Engineer: The target is a response regulator transcription factor from an unclassified Dyadobacter, possibly just one domain of it: MFTKREHEVLMLIGKGYNSAVIAEKLFISLETIRKHRANINKKLRQLGAEDVKLNVFAIRYANLNRSTT

The starting binder is a nanobody, numbered sequentially along its chain: QVQLVESGGGLVQAGGSLRLSCAASGRTVVIYGMGWFRQAQGKEREFVATIFFVVRKTYYTNSVKGRFTISRDDATNTVYLQMNSLKPEDTAIYYCAAADGLDLRKYSRADFYAYWGQGTQVTVSS

Modelled complex:
């Protein structure tokens, strides 16, 4: 499953923010965001979901995490 | 946490159709997929079909491909199993199951699904 930081990154990607804005919002470097994105993609491959692009996954992930409350 | 309520079971003649519904309710837990398992008398519970929401993939056990269709209504948070061309061998208690994980490789494993409904009886007479 995704780490707390990976979840935060996914939610922000799903809201349409680019990596530079995400880095600013989370008070971390652009390189740290790139590492989180790479780790998320690795997990998607390990979970059998590699055919879904990260941005599409993140949009759907963010929508699902809002609608279950 | 999450409650699953099945409906739509019943008695039907061979060749007939039934539509099962599973409504998910509750708070605080994200459900990434929902599916159906069935258990015939004296047998182990077996996988029937599942649908994953984020990746939009469906999976079926071989014996139901072409006859059963799983679908989701996002507006009502309900998953359906349309069962056509029913056979006596389809007679079983059908259980709705929900997964809070994303490992698509585990779609047919009962232990992948954290939440279960009470079951609905489907009986197909010859």
């Amino acid at each position: 499953m995704f780490t707390k930081r990976e979840h935060e990154v996914l939610m922000l990607i799903g809201k349409g923010y680019n990596s530079a804005v995400i880095a600013e919002k989370l008070f971390i470097s652009l390189e740290t965001i790139r590492k989180h994105r790479a780790n998320i993609n690795k997990k998607l491959r390990q979970l059998g979901a590699e055919d879904v692009k990260l941005n599409v996954f993140a949009i759907r992930y963010a929508n699902l995490n809002r609608s279950t409350t | 946490q999450v409650q699953l309520v099945e409906s739509g079971g019943g008695l039907v003649q061979a060749g007939g159709s039934l539509r099962l519904s599973c409504a998910a309710s509750g708070r605080t837990v994200v459900i990434y997929g929902m599916g159906w398992f069935r258990q015939a008398q004296g047998k182990e519970r077996e996988f029937v079909a599942t649908i994953f929401f984020v990746v939009r993939k469906t999976y079926y056990t071989n014996s139901v491909k072409g006859r059963f269709t799983i679908s989701r209504d996002d507006a009502t948070n309900t998953v359906y199993l349309q069962m056509n061309s029913l056979k006596p061998e389809d007679t079983a208690i059908y259980y709705c199951a929900a997964a809070d994980g994303l490992d698509l490789r585990k779609y047919s494993r009962a232990d992948f699904y954290a939440y279960w409904g009470q079951g609905t009886q489907v009986t197909v007479s010859s």

Analyst: Every structure and binding outcome here is a prediction from modelled complexes, not a measurement.

Engineer: What does I31V do in the binder's CDR1?

Analyst: It comes out about level in the prediction, so I31 stays. Either side chain only grazes the target's L64, which suggests the trimmed methyl group matters little. Elsewhere, binder V55 gains contact with target A49, while binder L104 loses its backbone hydrogen bond to target L47.

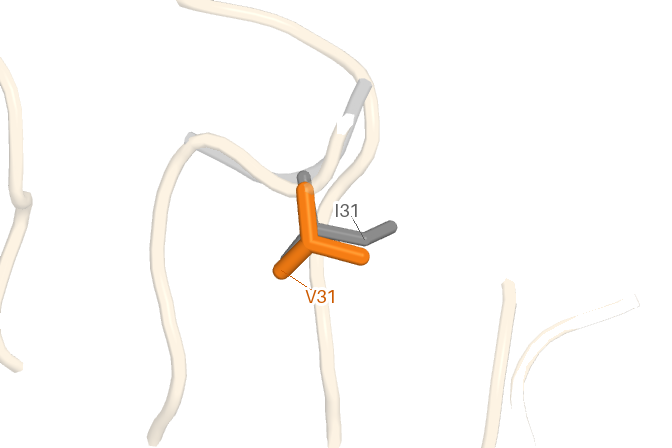
I31V, with the old side chain gray and the new one orange; target residues, blue in these close-ups, are too distant to appear here. These views use one predicted model apiece and draw its polar contacts as dashes; the text follows the consensus of the predictions, so the two can differ.

Engineer: And Y32N, next door?

Analyst: That variant comes out behind and is dropped. The tyrosine lies against the target's M1, Y61 and L64, whereas asparagine leaves the binder without a reliable modelled position. A short polar group probably cannot replace a ring on this largely hydrophobic surface.

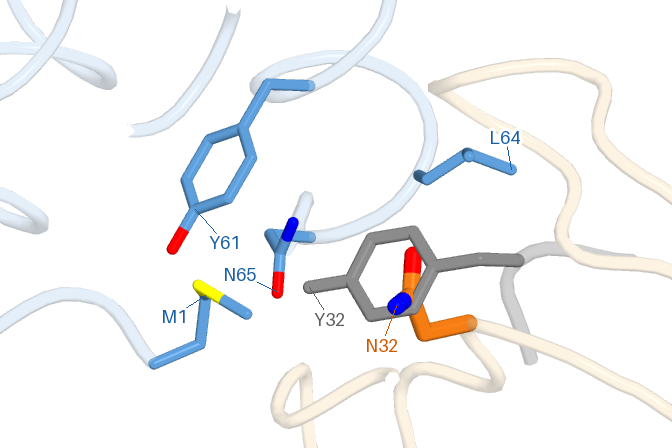
Y32N with target residues M1, Y61, L64 and N65.

Engineer: How does V54I fare in CDR2?

Analyst: It comes out ahead in the prediction and becomes the best design so far. Valine contacts the target's F57 and R60, and its backbone hydrogen-bonds to R60. Isoleucine keeps all that and also reaches Y61 and L64, so the extra carbon seems to fill available space along the helix. Binder V55 also picks up target A49.

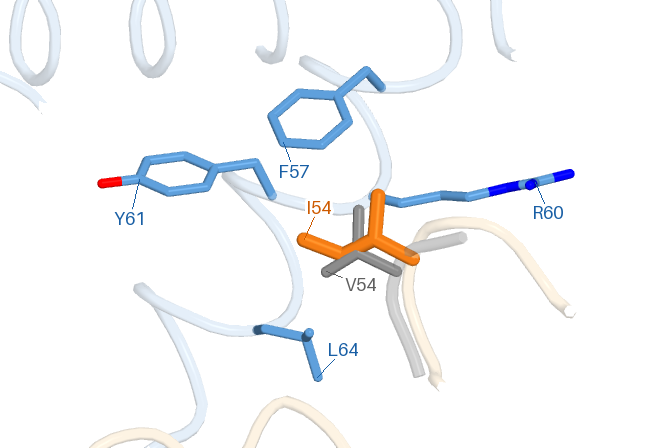
V54I with target residues F57, R60, Y61 and L64.

Engineer: With I54 in place, what about R105K in CDR3?

Analyst: The prediction is essentially unchanged, and R105 stays. Lysine loses arginine's packing against the target's Q46 but keeps the hydrogen bond to its backbone. Either long, positive donor appears to serve.

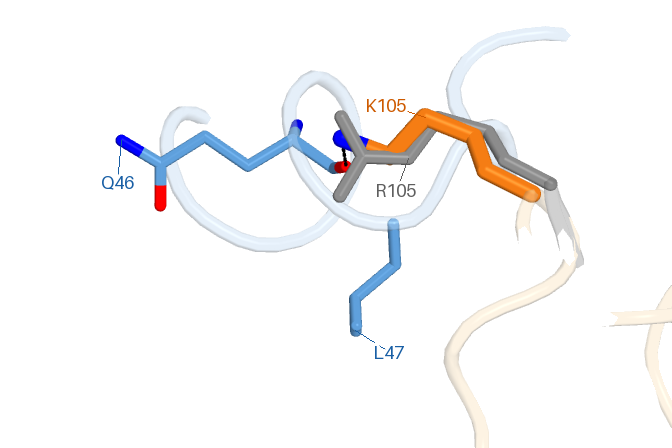
R105K with target residues Q46 and L47.

Engineer: What happens with Y32F?

Analyst: It falls behind the best design so far. Phenylalanine rests on the target's Y61 and L64 just as tyrosine does, so those contacts don't explain the result. The missing hydroxyl may matter, perhaps through a polar interaction with nearby target N65.

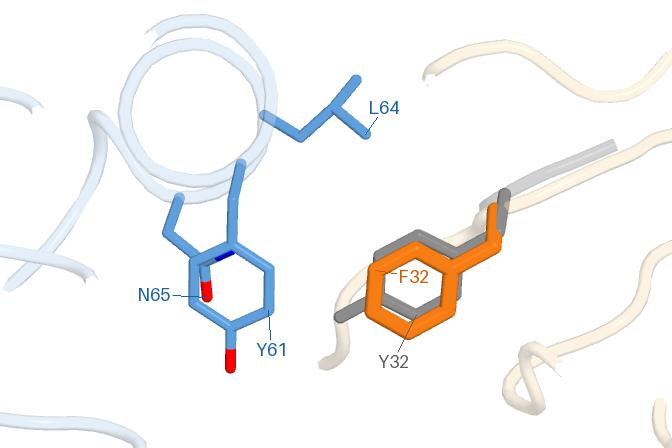
Y32F with target residues Y61, L64 and N65.

Engineer: Staying in CDR1, how about V30L?

Analyst: The prediction puts it behind, so valine stays. V30 sits against the target's L64, N65 and T68, and leucine misses T68 despite being larger. Binder Y32 also loses target L64, and binder L102 trades target F2 for F57. The longer side chain may be nudging the loops out of place.

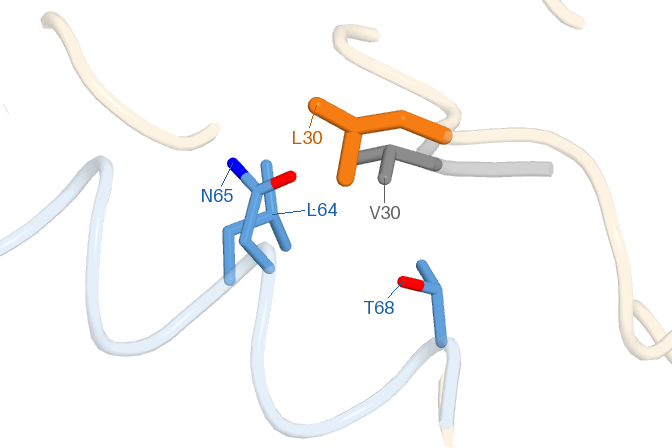
V30L with target residues L64, N65 and T68.

Engineer: What does Y32Q give?

Analyst: A variant that comes out far behind. Tyrosine's contacts with target Y61 and L64 give way to a complex too uncertain to interpret. Glutamine is longer than asparagine, but it too lacks the broad ring this spot seems to need.

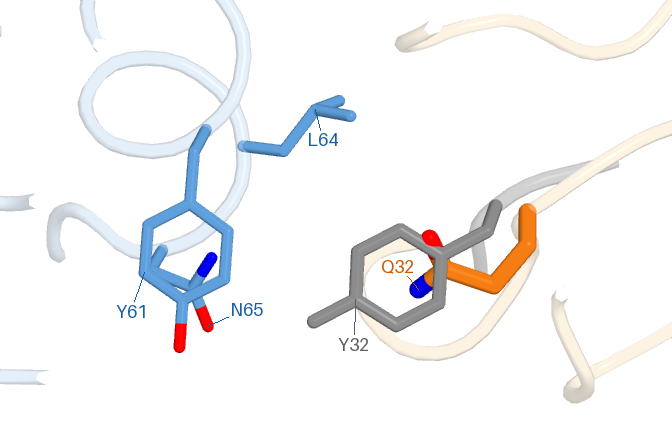
Y32Q with target residues Y61, L64 and N65.

Engineer: How does the CDR2 mutation R56T do?

Analyst: It comes out behind. The binder's arginine lies along the target's R60, bringing like charges close. Threonine removes that pairing and hydrogen-bonds to R60, but gives up the packing, while binder V55 shifts from target A49 to F57. Arginine's long side chain may contribute more than the repulsion costs.

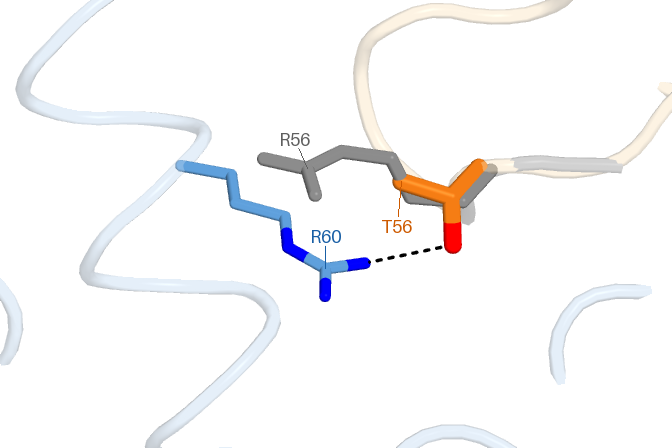
R56T with target residue R60.

Engineer: And I54D?

Analyst: This one lands far behind in the prediction. Isoleucine fits against the target's F57, R60, Y61 and L64, but with aspartate no dependable binding arrangement emerges. Although R60 offers an opposite charge, burying a carboxylate among hydrophobic neighbours is probably too costly.

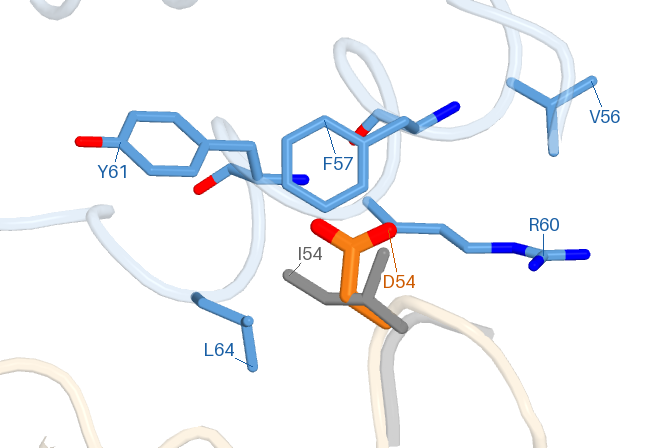
I54D with target residues V56, F57, R60, Y61 and L64.

Engineer: Back in CDR3, what comes of R105I?

Analyst: It trails the best design so far. Arginine's packing and hydrogen bond with target Q46 disappear, and isoleucine only brushes target L47. Since lysine is tolerated, the position likely needs a side chain long enough to donate a hydrogen bond to the target's backbone.

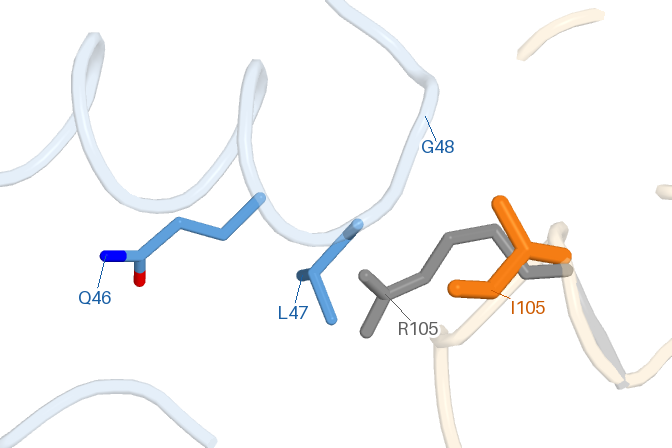
R105I with target residues Q46, L47 and G48.

Engineer: Where does R56L come out?

Analyst: Behind, so R56 stays. Leucine still leans on the target's R60, without the like charge, but binder I54 loses both its packing and its backbone hydrogen bond with R60. Arginine may help hold the loop in place, which neither shorter, neutral replacement seems to do as well.

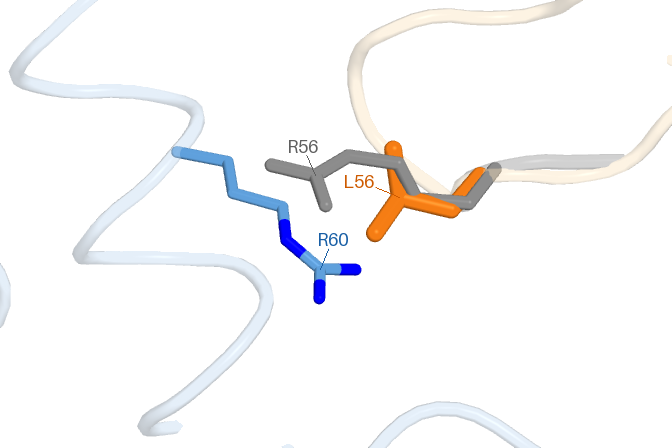
R56L with target residue R60.

Engineer: What about Y32D?

Analyst: The prediction places it far behind, and tyrosine stays. Where the ring covers target Y61 and L64, aspartate yields no trustworthy model of the complex. It presumably combines lost hydrophobic contact with the cost of stripping water from a charge.

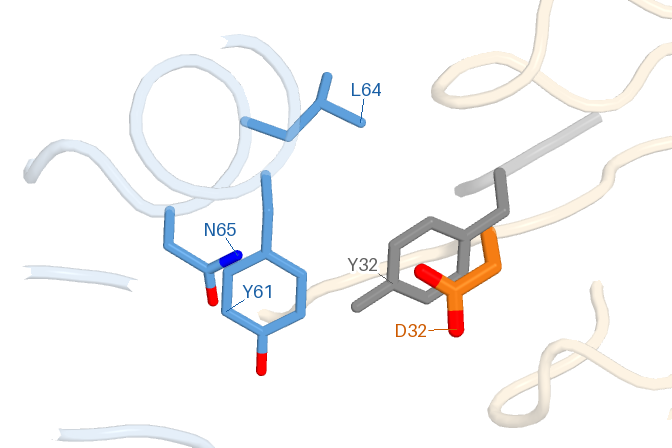
Y32D with target residues Y61, L64 and N65.

Engineer: How does D103N turn out in CDR3?

Analyst: It comes out ahead and joins I54 in the best design so far. Both residues contact the target's L47, but binder R105 now also hydrogen-bonds to the backbone of target R45, while binder L104 loses target A49. Asparagine keeps the shape and drops the charge, which may sit more easily beside a leucine.

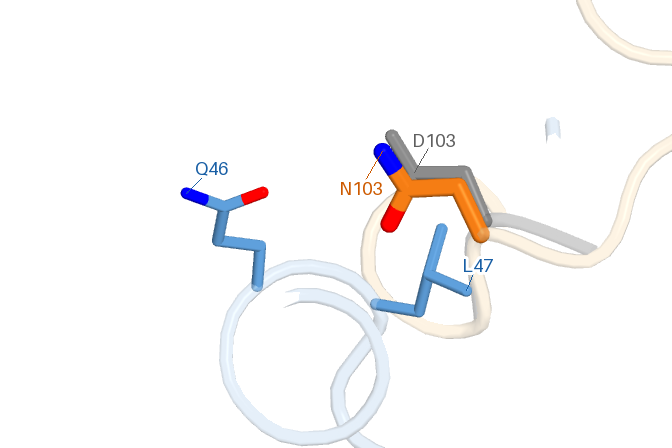
D103N with target residues Q46 and L47.

Engineer: On that background, what does V55T do in CDR2?

Analyst: It moves ahead in the prediction and is carried forward. Threonine touches the target's A49 and V52 as valine does, and binder K57 regains a hydrogen bond to the backbone of target G48. Swapping a methyl for a hydroxyl may suit this loop region, though the hydroxyl shows no hydrogen bond to the target.

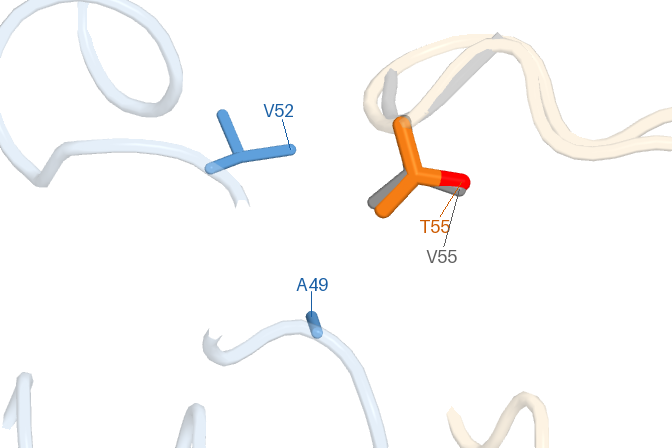
V55T with target residues A49 and V52.

Engineer: And N103F?

Analyst: It comes out far behind the best design so far. Phenylalanine keeps asparagine's contact with target L47 and adds M1, so the contacts don't account for the drop. The bulky ring might strain CDR3.

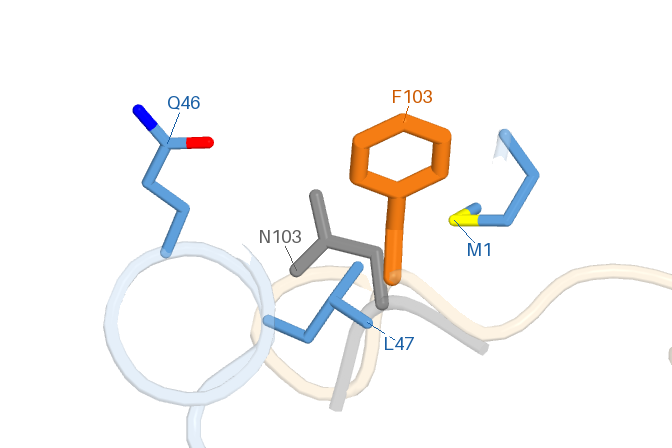
N103F with target residues M1, Q46 and L47.

Engineer: What does N103T do?

Analyst: That variant falls behind, and asparagine stays. Threonine largely loses the contact with the target's L47. Being small and neutral is apparently not enough, so asparagine's shape probably matters too.

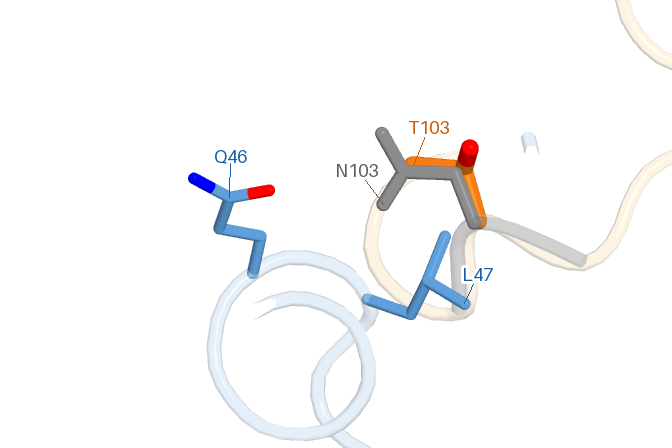
N103T with target residues Q46 and L47.

Engineer: Which design is best overall?

Analyst: The one carrying V54I/V55T/D103N. It comes out far ahead of the start in the prediction, with a confidently modelled interface: QVQLVESGGGLVQAGGSLRLSCAASGRTVVIYGMGWFRQAQGKEREFVATIFFITRKTYYTNSVKGRFTISRDDATNTVYLQMNSLKPEDTAIYYCAAADGLNLRKYSRADFYAYWGQGTQVTVSS

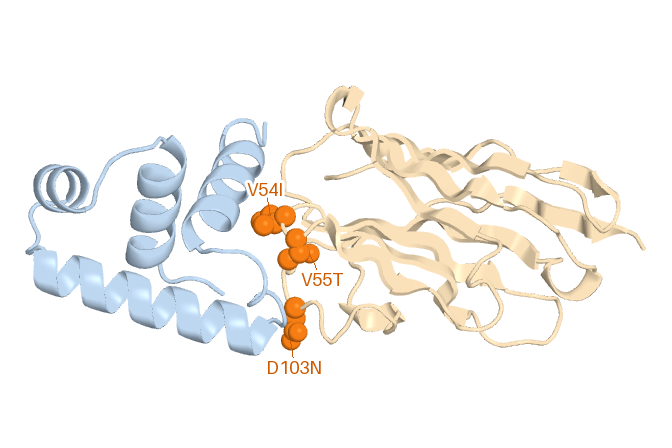
The whole final complex, with the target pale blue, the binder pale orange and the side chains that differ from the start as orange spheres.

Engineer: What does this target want from a binder?

Analyst: The predictions favor close hydrophobic contact along the target's helix from F57 to N65. That means isoleucine at binder position 54, compact valine at 30 and tyrosine at 32, which in the final model also hydrogen-bonds to target N65. Binder F53 contacts target L64 too, though no variant tests it. Arginine is preferred at binder position 56, despite facing target R60.

Along the target's R45 to V52, the predictions favor a mix of packing and polar contacts: threonine at binder position 55, asparagine at 103 and a long donor such as arginine or lysine at 105. Binder K57 forms a salt bridge with target D51, and binder L102 and L104 engage target L47, but these positions are also untested.

The changes to avoid, by these predictions, are aspartate at binder position 54, losing the ring or hydroxyl at 32, leucine at 30, shorter neutral residues at 56 or 105, and a bulky ring or threonine at 103. Every predicted gain comes from a small adjustment to a side chain already touching the target.